User: The target is a 4-vinyl reductase 4VR domain-containing protein from Candidatus Marsarchaeota group 2, possibly just one domain of it. Where does my antibody Fv sit on it?

Target: MLELLVREIESDDAGRASRYMKGVAKRLARELLGKRATTVGVKEAADLLNNLGFHTSYSETDGEATITSANCILRRLALKHSTQVCSGLHTWLIEELTGKGSVKLERCMAYGDEVCVHTVPFPNRVAN

Starting Fv: VH: QVQLVQSGAEVKKPGASVKLSCKASGYTFTDHVMHWVRQAPGQSLEWLGWITPSIGLTQYSQKFQDRVTITRDTSARTSYMELSSLRSGDTAVYFCARAKKKGGQPAMDYWGKGTLVTVSS VL: DIQMTQSPDSLAVSLGERATINCKSSQSLYNEPFGKEHLAWYQQKPGQPPKVLIYWASNRYSGVPDRFSASGSGTDFTLTISSLQAADVAVYYCHQSFNPPFTFGQGTKVEIK

Predicted complex (target, then binder):
Amino acid sequence: MLELLVREIESDDAGRASRYMKGVAKRLARELLGKRATTVGVKEAADLLNNLGFHTSYSETDGEATITSANCILRRLALKHSTQVCSGLHTWLIEELTGKGSVKLERCMAYGDEVCVHTVPFPNRVAN
Amino acid sequence: QVQLVQSGAEVKKPGASVKLSCKASGYTFTDHVMHWVRQAPGQSLEWLGWITPSIGLTQYSQKFQDRVTITRDTSARTSYMELSSLRSGDTAVYFCARAKKKGGQPAMDYWGKGTLVTVSS
Amino acid sequence: DIQMTQSPDSLAVSLGERATINCKSSQSLYNEPFGKEHLAWYQQKPGQPPKVLIYWASNRYSGVPDRFSASGSGTDFTLTISSLQAADVAVYYCHQSFNPPFTFGQGTKVEIK
Repeated sequence: MLELLVREIESDDAGRASRYMKGVAKRLARELLGKRATTVGVKEAADLLNNLGFHTSYSETDGEATITSANCILRRLALKHSTQVCSGLHTWLIEELTGKGSVKLERCMAYGDEVCVHTVPFPNRVAN
Repeated sequence: QVQLVQSGAEVKKPGASVKLSCKASGYTFTDHVMHWVRQAPGQSLEWLGWITPSIGLTQYSQKFQDRVTITRDTSARTSYMELSSLRSGDTAVYFCARAKKKGGQPAMDYWGKGTLVTVSS
Repeated sequence: DIQMTQSPDSLAVSLGERATINCKSSQSLYNEPFGKEHLAWYQQKPGQPPKVLIYWASNRYSGVPDRFSASGSGTDFTLTISSLQAADVAVYYCHQSFNPPFTFGQGTKVEIK
């Protein structure tokens, strides 16, 4: 299924491809969330991705959460079709699962890294 | 000091193969992707592919996918590029160049001096 | 494939004057998840390998003189040499690392007028 959806982006400009992949991410996130009425926290999103086989881990430092994925199930498709399959779809999937609009990609397997690393900033915190 | 030392010039006949080497020093070999890029006389640069040395993952230009193989030996800190079924249009200088993995490969920040491959009958 | 088109193909500039090179890509080079323009500029002198000048469209690489600057986003990018020196006579290439194959512009030859 993902390969069929991804093949449609090979024939068009980057803006249309980006909107299409965001739509795919939204549908996939809806499936993963199931019957939940709301999005989930970043740690729970990492657990959902781990269940898909991303081999994810979660950590927190200094006002942000970090998701590290040691296996990108999208990598084969990205190498075959477009790096944006991995760098875009993976990132927007995290955004849709968490409801966060500021997920940043730091490392990407489609660009030759051993892992994918995303960061999600927290709201400013008050020192206790 | 970063160095990328490439193997010497090659003269080949059409239909042959060539295997070039690029030995890295002065940095952690596995912290970077290694690219291979060629330049035919008087022409622009043409990207052939890259390899992630730590895991051997490769990406090739579709134009060359059937003929190019990029490998590495991490203990020797060396990348290799093999091009098969050579033709006269493959006459070029072949460069290796490194790029940081972090940030999605911002640029090829260090290049070898290049290896001239001449294909003639 | 992402087409990279430079203009002009060649440029003759008096010593100390400004040189401007444009690069246009056939599609946007902005990677939204990284927040970066995947565009770099390289300088190449005869008989030498390319040398990086600019990464992420506008960041000067370490050791590159201040007279080199670059700007742009999306599909339109510019390299500027604010005061041309003899050492700047070279061919300049833009290069996209957004999506394979990672393509170069055709080059712009900069000469002293």

Expert: It covers the target's loop from Cys108 to Glu114, the preceding strand, and helical residues including Lys22, Arg75, Thr83 and Trp92. Numbering runs sequentially along each chain, not by an antibody scheme. Every verdict on binding comes from a modelled interface, so structures and outcomes alike are computed, not measured.

User: What about glycine in place of heavy-chain Ala99, glutamate in place of light-chain Asn31 and arginine in place of light-chain Gly35?

Expert: This mutant is a poorer predicted binder, so the start remains the working design. Glu31 keeps a hydrogen bond to target Tyr111 and adds one to Ser87, while Arg35 newly reaches target Val103 and Lys104. Position 99 has no stable contact either way. The salt bridge to target Glu114 passes from heavy-chain Lys101 to Lys102. These contacts don't explain the decline.

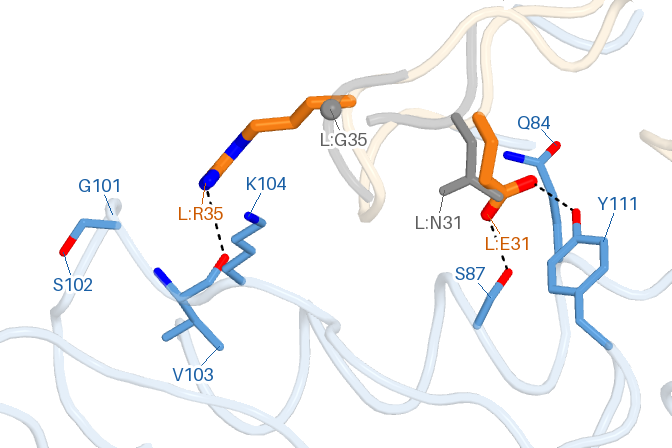
Glutamate in place of light-chain Asn31 and arginine in place of Gly35, with old side chains gray, new ones orange, and target residues including Ser87, Val103, Lys104 and Tyr111 blue. Only one of the repeated predictions is pictured each time, with dashes for its possible hydrogen bonds; a bond that most other predictions lack is treated as absent in the text.

User: And glutamate in place of light-chain Asn31 alone?

Expert: It is predicted to diminish binding sharply. Asn31 hydrogen-bonds to target Tyr111, whereas the mutant cannot be placed reliably. A negative charge may be poorly tolerated here, and the previous mutant's other changes perhaps cushion it.

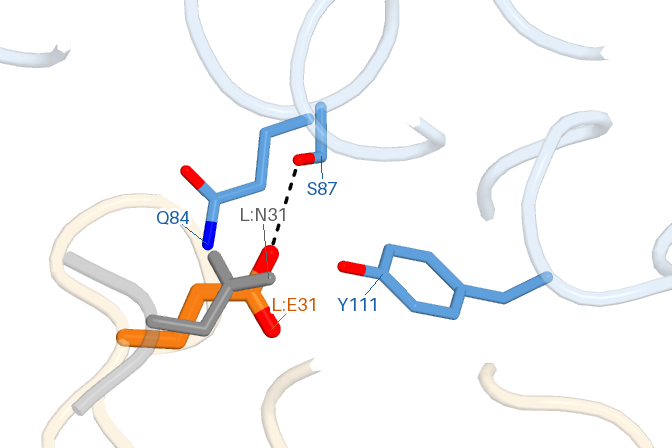
Glutamate in place of light-chain Asn31, with target Gln84, Ser87 and Tyr111.

User: How about threonine in place of heavy-chain Val33 and phenylalanine in place of light-chain His38?

Expert: The pair is expected to help, and both enter the working design. Valine rests against target Gly112, while the similarly sized threonine brings a hydroxyl and hydrogen-bonds to its backbone. Phe38 lies against target Tyr111 as histidine does, with a less polar ring that may suit the tyrosine. Either mutation could be responsible.

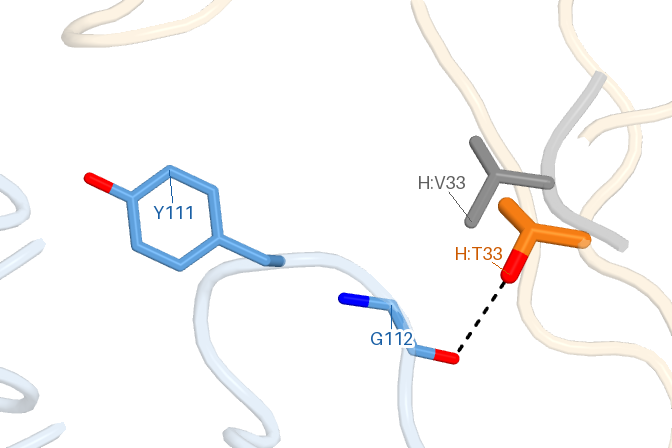
Threonine in place of heavy-chain Val33, with target Tyr111 and Gly112.

User: What of isoleucine in place of heavy-chain Thr52, phenylalanine in place of heavy-chain Gly104 and aspartate in place of light-chain Glu32?

Expert: They are computed to be highly unfavorable. In the working design, Thr52 hydrogen-bonds to the target's Gly112 backbone, Gly104's backbone bonds to target Asp113, and Glu32 forms a salt bridge with target Lys22. The mutant has no dependable pose, so the lost hydroxyl, added bulk and shorter acid are only suspects.

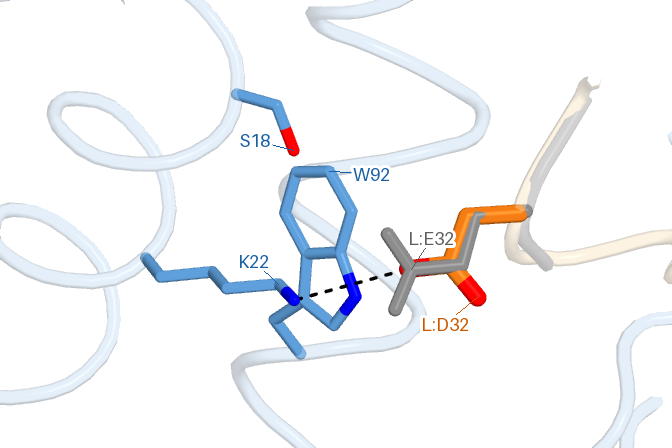
Aspartate in place of light-chain Glu32, with target Ser18, Lys22 and Trp92.

User: And leucine in place of both heavy-chain Lys102 and light-chain Phe98?

Expert: That is expected to hurt. Lys102 grazes target Arg107 and Asp113, while leucine holds no contact. Leu98 keeps the packing against target Gln84 and the backbone bond to Tyr111, but heavy-chain Thr33 loses its bond to target Gly112. Removing a positive charge near an acidic loop, or a broad ring beside Gln84, might be the cost.

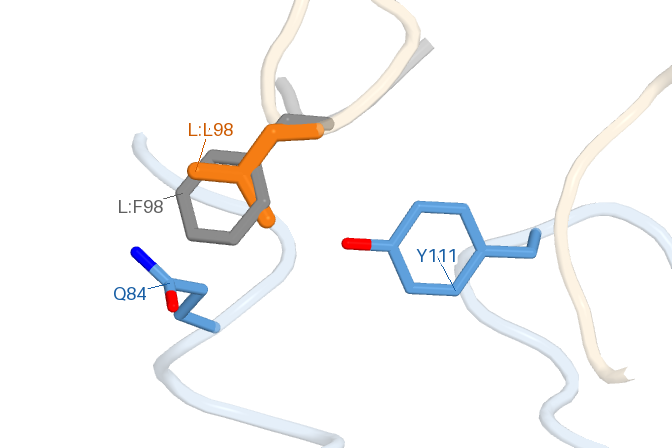
Leucine in place of light-chain Phe98, with target Gln84 and Tyr111.

User: What happens with glycine in place of heavy-chain Leu57 and methionine in place of light-chain Phe34?

Expert: Predicted binding is about the same, and neither is kept. Glycine gives up the contact with target Arg75. Phenylalanine spans target Leu105 through Cys108 plus Tyr111, whereas methionine meets only Leu105 and Tyr111. The contacts don't show why these losses cost so little.

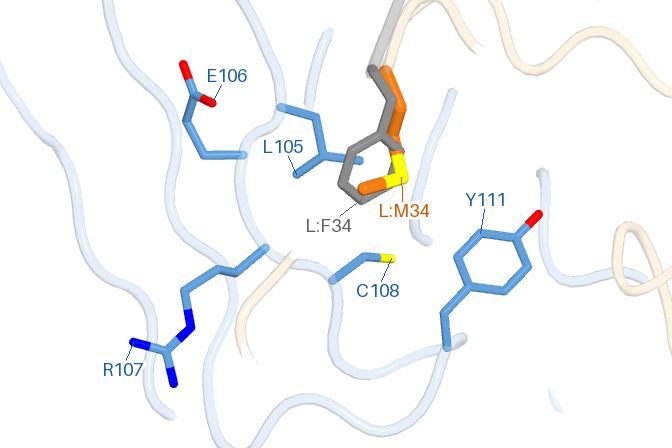
Methionine in place of light-chain Phe34, with target Leu105 through Cys108 and Tyr111.

User: How about tryptophan in place of light-chain Phe38 and leucine in place of light-chain Asn99?

Expert: This is a much poorer predicted binder, with no trustworthy placement. Leucine's side chain cannot reproduce asparagine's hydrogen bonds to target Ser82 and Thr83, and tryptophan may be too large for the space beside target Tyr111. Their effects can't be separated.

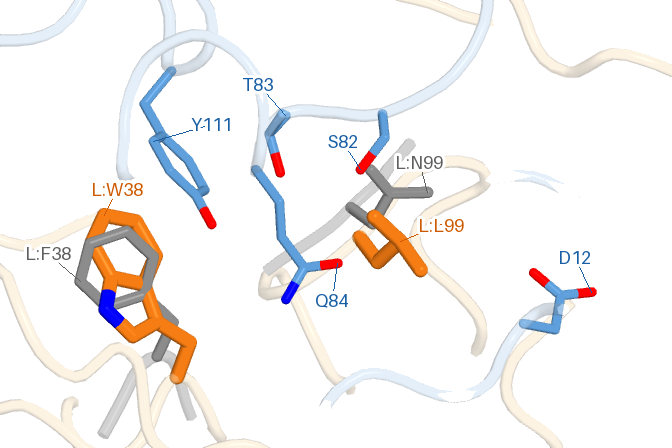
Leucine in place of light-chain Asn99 and tryptophan in place of Phe38, with target Ser82, Thr83, Gln84 and Tyr111.

User: And asparagine in place of heavy-chain Leu57?

Expert: It is predicted to boost binding and joins the working design. Both side chains lie against target Arg75, and no new hydrogen bond appears. A polar amide plausibly makes a better neighbor for charged arginine than greasy leucine does.

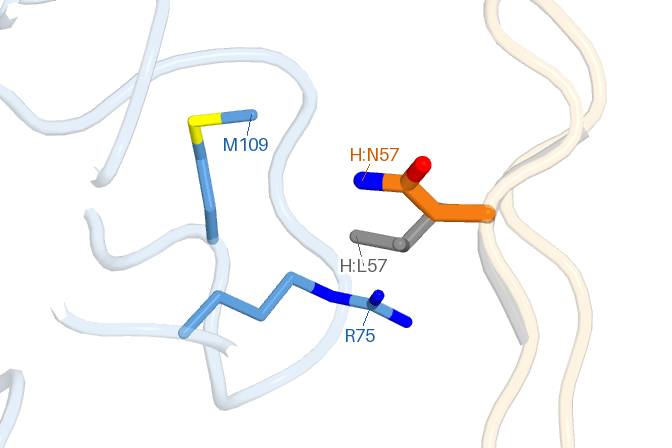
Asparagine in place of heavy-chain Leu57, with target Arg75 and Met109.

User: What about aspartate in place of heavy-chain Gly103 and leucine in place of light-chain Phe38?

Expert: The combination is computed to be unfavorable. Gly103 skims target Glu106, Arg107 and Asp113, while aspartate finds no lasting partner and may be repelled by the acids. Leu38 still touches target Tyr111, though losing the aromatic ring could also matter.

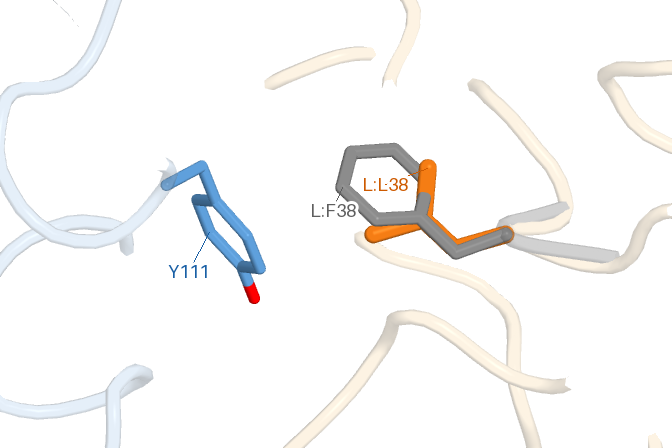
Leucine in place of light-chain Phe38, with target Tyr111.

User: And methionine in place of heavy-chain Gly104 with serine in place of light-chain Asn99?

Expert: Together they are expected to hurt badly. Position 104 loses its backbone hydrogen bond to target Asp113, perhaps because that bond needs glycine's flexibility. Asn99 hydrogen-bonds to target Thr83, which the shorter serine only brushes. Heavy-chain Thr58 also loses its backbone bond to target Arg75.

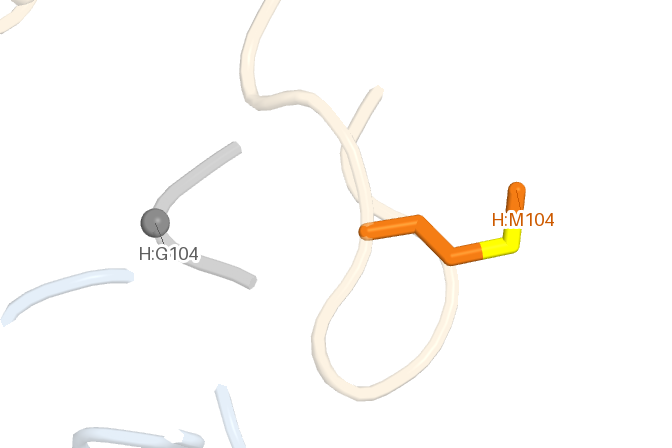
Methionine in place of heavy-chain Gly104, with the old binder laid onto the new pose and no target residue near enough to draw.

User: What of asparagine in place of heavy-chain Gln105, arginine in place of light-chain Gly35 and glutamate in place of light-chain Tyr61?

Expert: This mutant is a better predicted binder and becomes the working design. Asn105 trades glutamine's contacts with target Gly112 and Asp113 for a hydrogen bond to the Tyr111 backbone. Where glycine has no firm contact, Arg35 bonds to the target's Val103 backbone and lies against Lys104. Position 61 has no regular target partner before or after. Arg35 widens the interface, but it also appears in the unfavorable first mutant, and no mutation here earns sole credit.

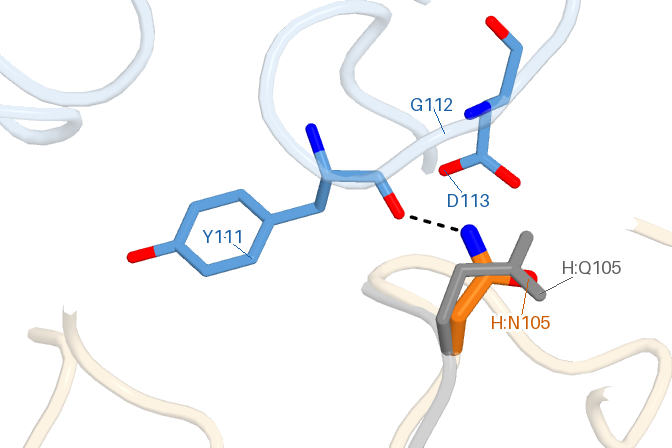
Asparagine in place of heavy-chain Gln105, with target Tyr111, Gly112 and Asp113.

User: How does threonine in place of light-chain Phe98 fare?

Expert: It is predicted to diminish binding. Its backbone still bonds to target Tyr111 and now to Thr83, but the packing against Gln84 disappears. The ring probably supplies surface that small threonine cannot.

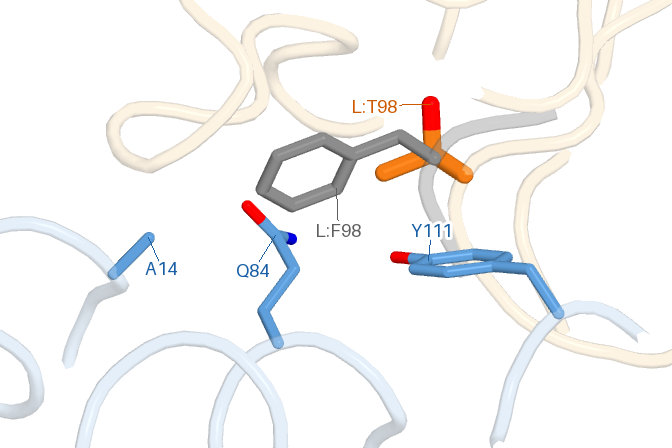
Threonine in place of light-chain Phe98, with target Ala14, Gln84 and Tyr111.

User: And tyrosine in place of heavy-chain Ser54 with lysine in place of light-chain Arg35?

Expert: That pair is computed to be strongly unfavorable. Tyrosine touches target Glu114 without serine's hydrogen bond, and lysine touches target Lys104 without arginine's bond to the Val103 backbone. Heavy-chain Thr52 also loses its bond to target Gly112. Keeping charge and proximity apparently doesn't make up for these hydrogen bonds.

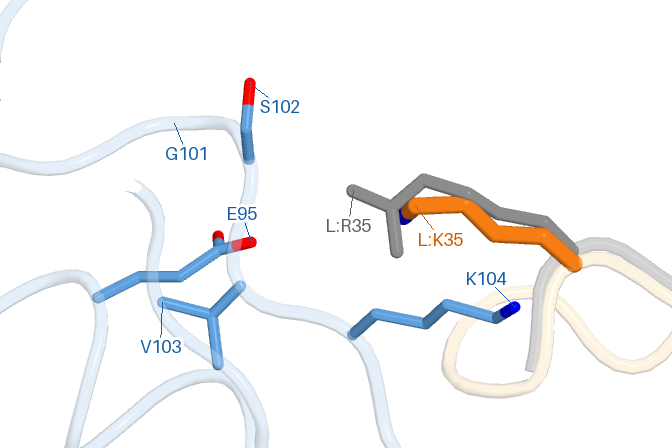
Lysine in place of light-chain Arg35, with target Glu95 and Gly101 through Lys104.

User: What about glycine in place of light-chain Ser28?

Expert: It is expected to make little difference, so serine stays. Ser28 only grazes target Ala14 and glycine has no stable contact, which suggests a peripheral position.

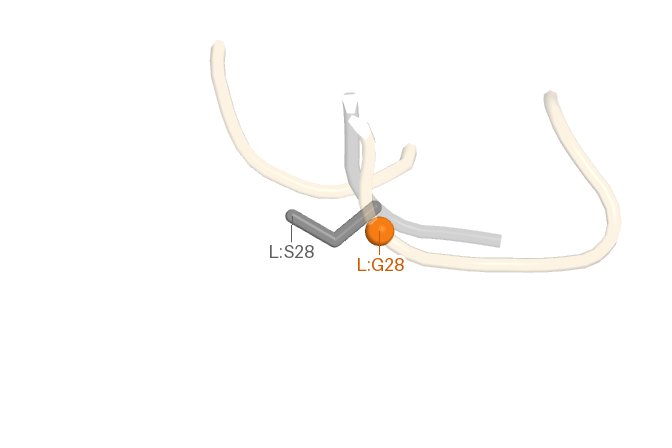
Glycine in place of light-chain Ser28, with no target residue near enough to draw.

User: And histidine in place of both heavy-chain Gly103 and light-chain Phe98, with glycine in place of light-chain Asn31?

Expert: They are predicted to diminish binding greatly, and no reliable pose emerges. Glycine removes the amide that bonds to target Tyr111, His98 puts a more polar ring where phenylalanine meets target Gln84, and His103 may crowd the target near Arg107. Any of these could contribute.

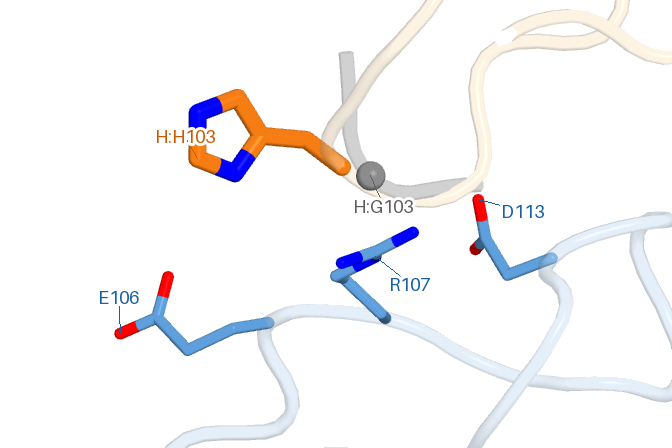
Histidine in place of heavy-chain Gly103, with target Glu106, Arg107 and Asp113.

User: Which design comes out best?

Expert: The one carrying heavy-chain Thr33, Asn57 and Asn105 with light-chain Arg35, Phe38 and Glu61. It is a far better predicted binder than the start, and its interface is modelled with confidence.

Final Fv: VH: QVQLVQSGAEVKKPGASVKLSCKASGYTFTDHTMHWVRQAPGQSLEWLGWITPSIGNTQYSQKFQDRVTITRDTSARTSYMELSSLRSGDTAVYFCARAKKKGGNPAMDYWGKGTLVTVSS VL: DIQMTQSPDSLAVSLGERATINCKSSQSLYNEPFRKEFLAWYQQKPGQPPKVLIYWASNRESGVPDRFSASGSGTDFTLTISSLQAADVAVYYCHQSFNPPFTFGQGTKVEIK

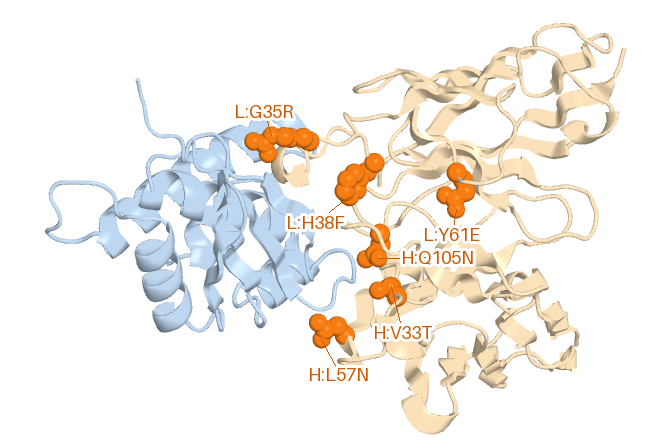
The whole final complex, with the target pale blue, the binder pale orange and side chains that differ from the start as orange spheres.

User: So what does this target want from a binder?

Expert: The predictions favor surrounding target Tyr111 with aromatic rings, here heavy-chain Trp50 and light-chain Phe34 and Phe38, plus the neutral amide of light-chain Asn31. Along the loop from that tyrosine to Glu114, they favor compact hydrogen-bonding side chains, namely heavy-chain Thr33, Thr52, Ser54 and Asn105, with glycine at 103 and 104.

Farther out, target Arg75 is predicted to prefer asparagine to leucine at heavy-chain 57. In the light chain, Glu32 pairs with target Lys22, Pro33 nestles against target Trp92 and Leu105, Arg35 reaches the target's Val103 backbone, Phe98 covers target Gln84, and Asn99 hydrogen-bonds to target Thr83.

The clearest things to avoid are glutamate at light-chain 31 and threonine at light-chain 98, each computed to be unfavorable alone. Less certainly, since the evidence comes from combined mutations, the predictions disfavor replacing those two heavy-chain glycines or swapping small hydrogen-bonding residues for bulky or greasy ones.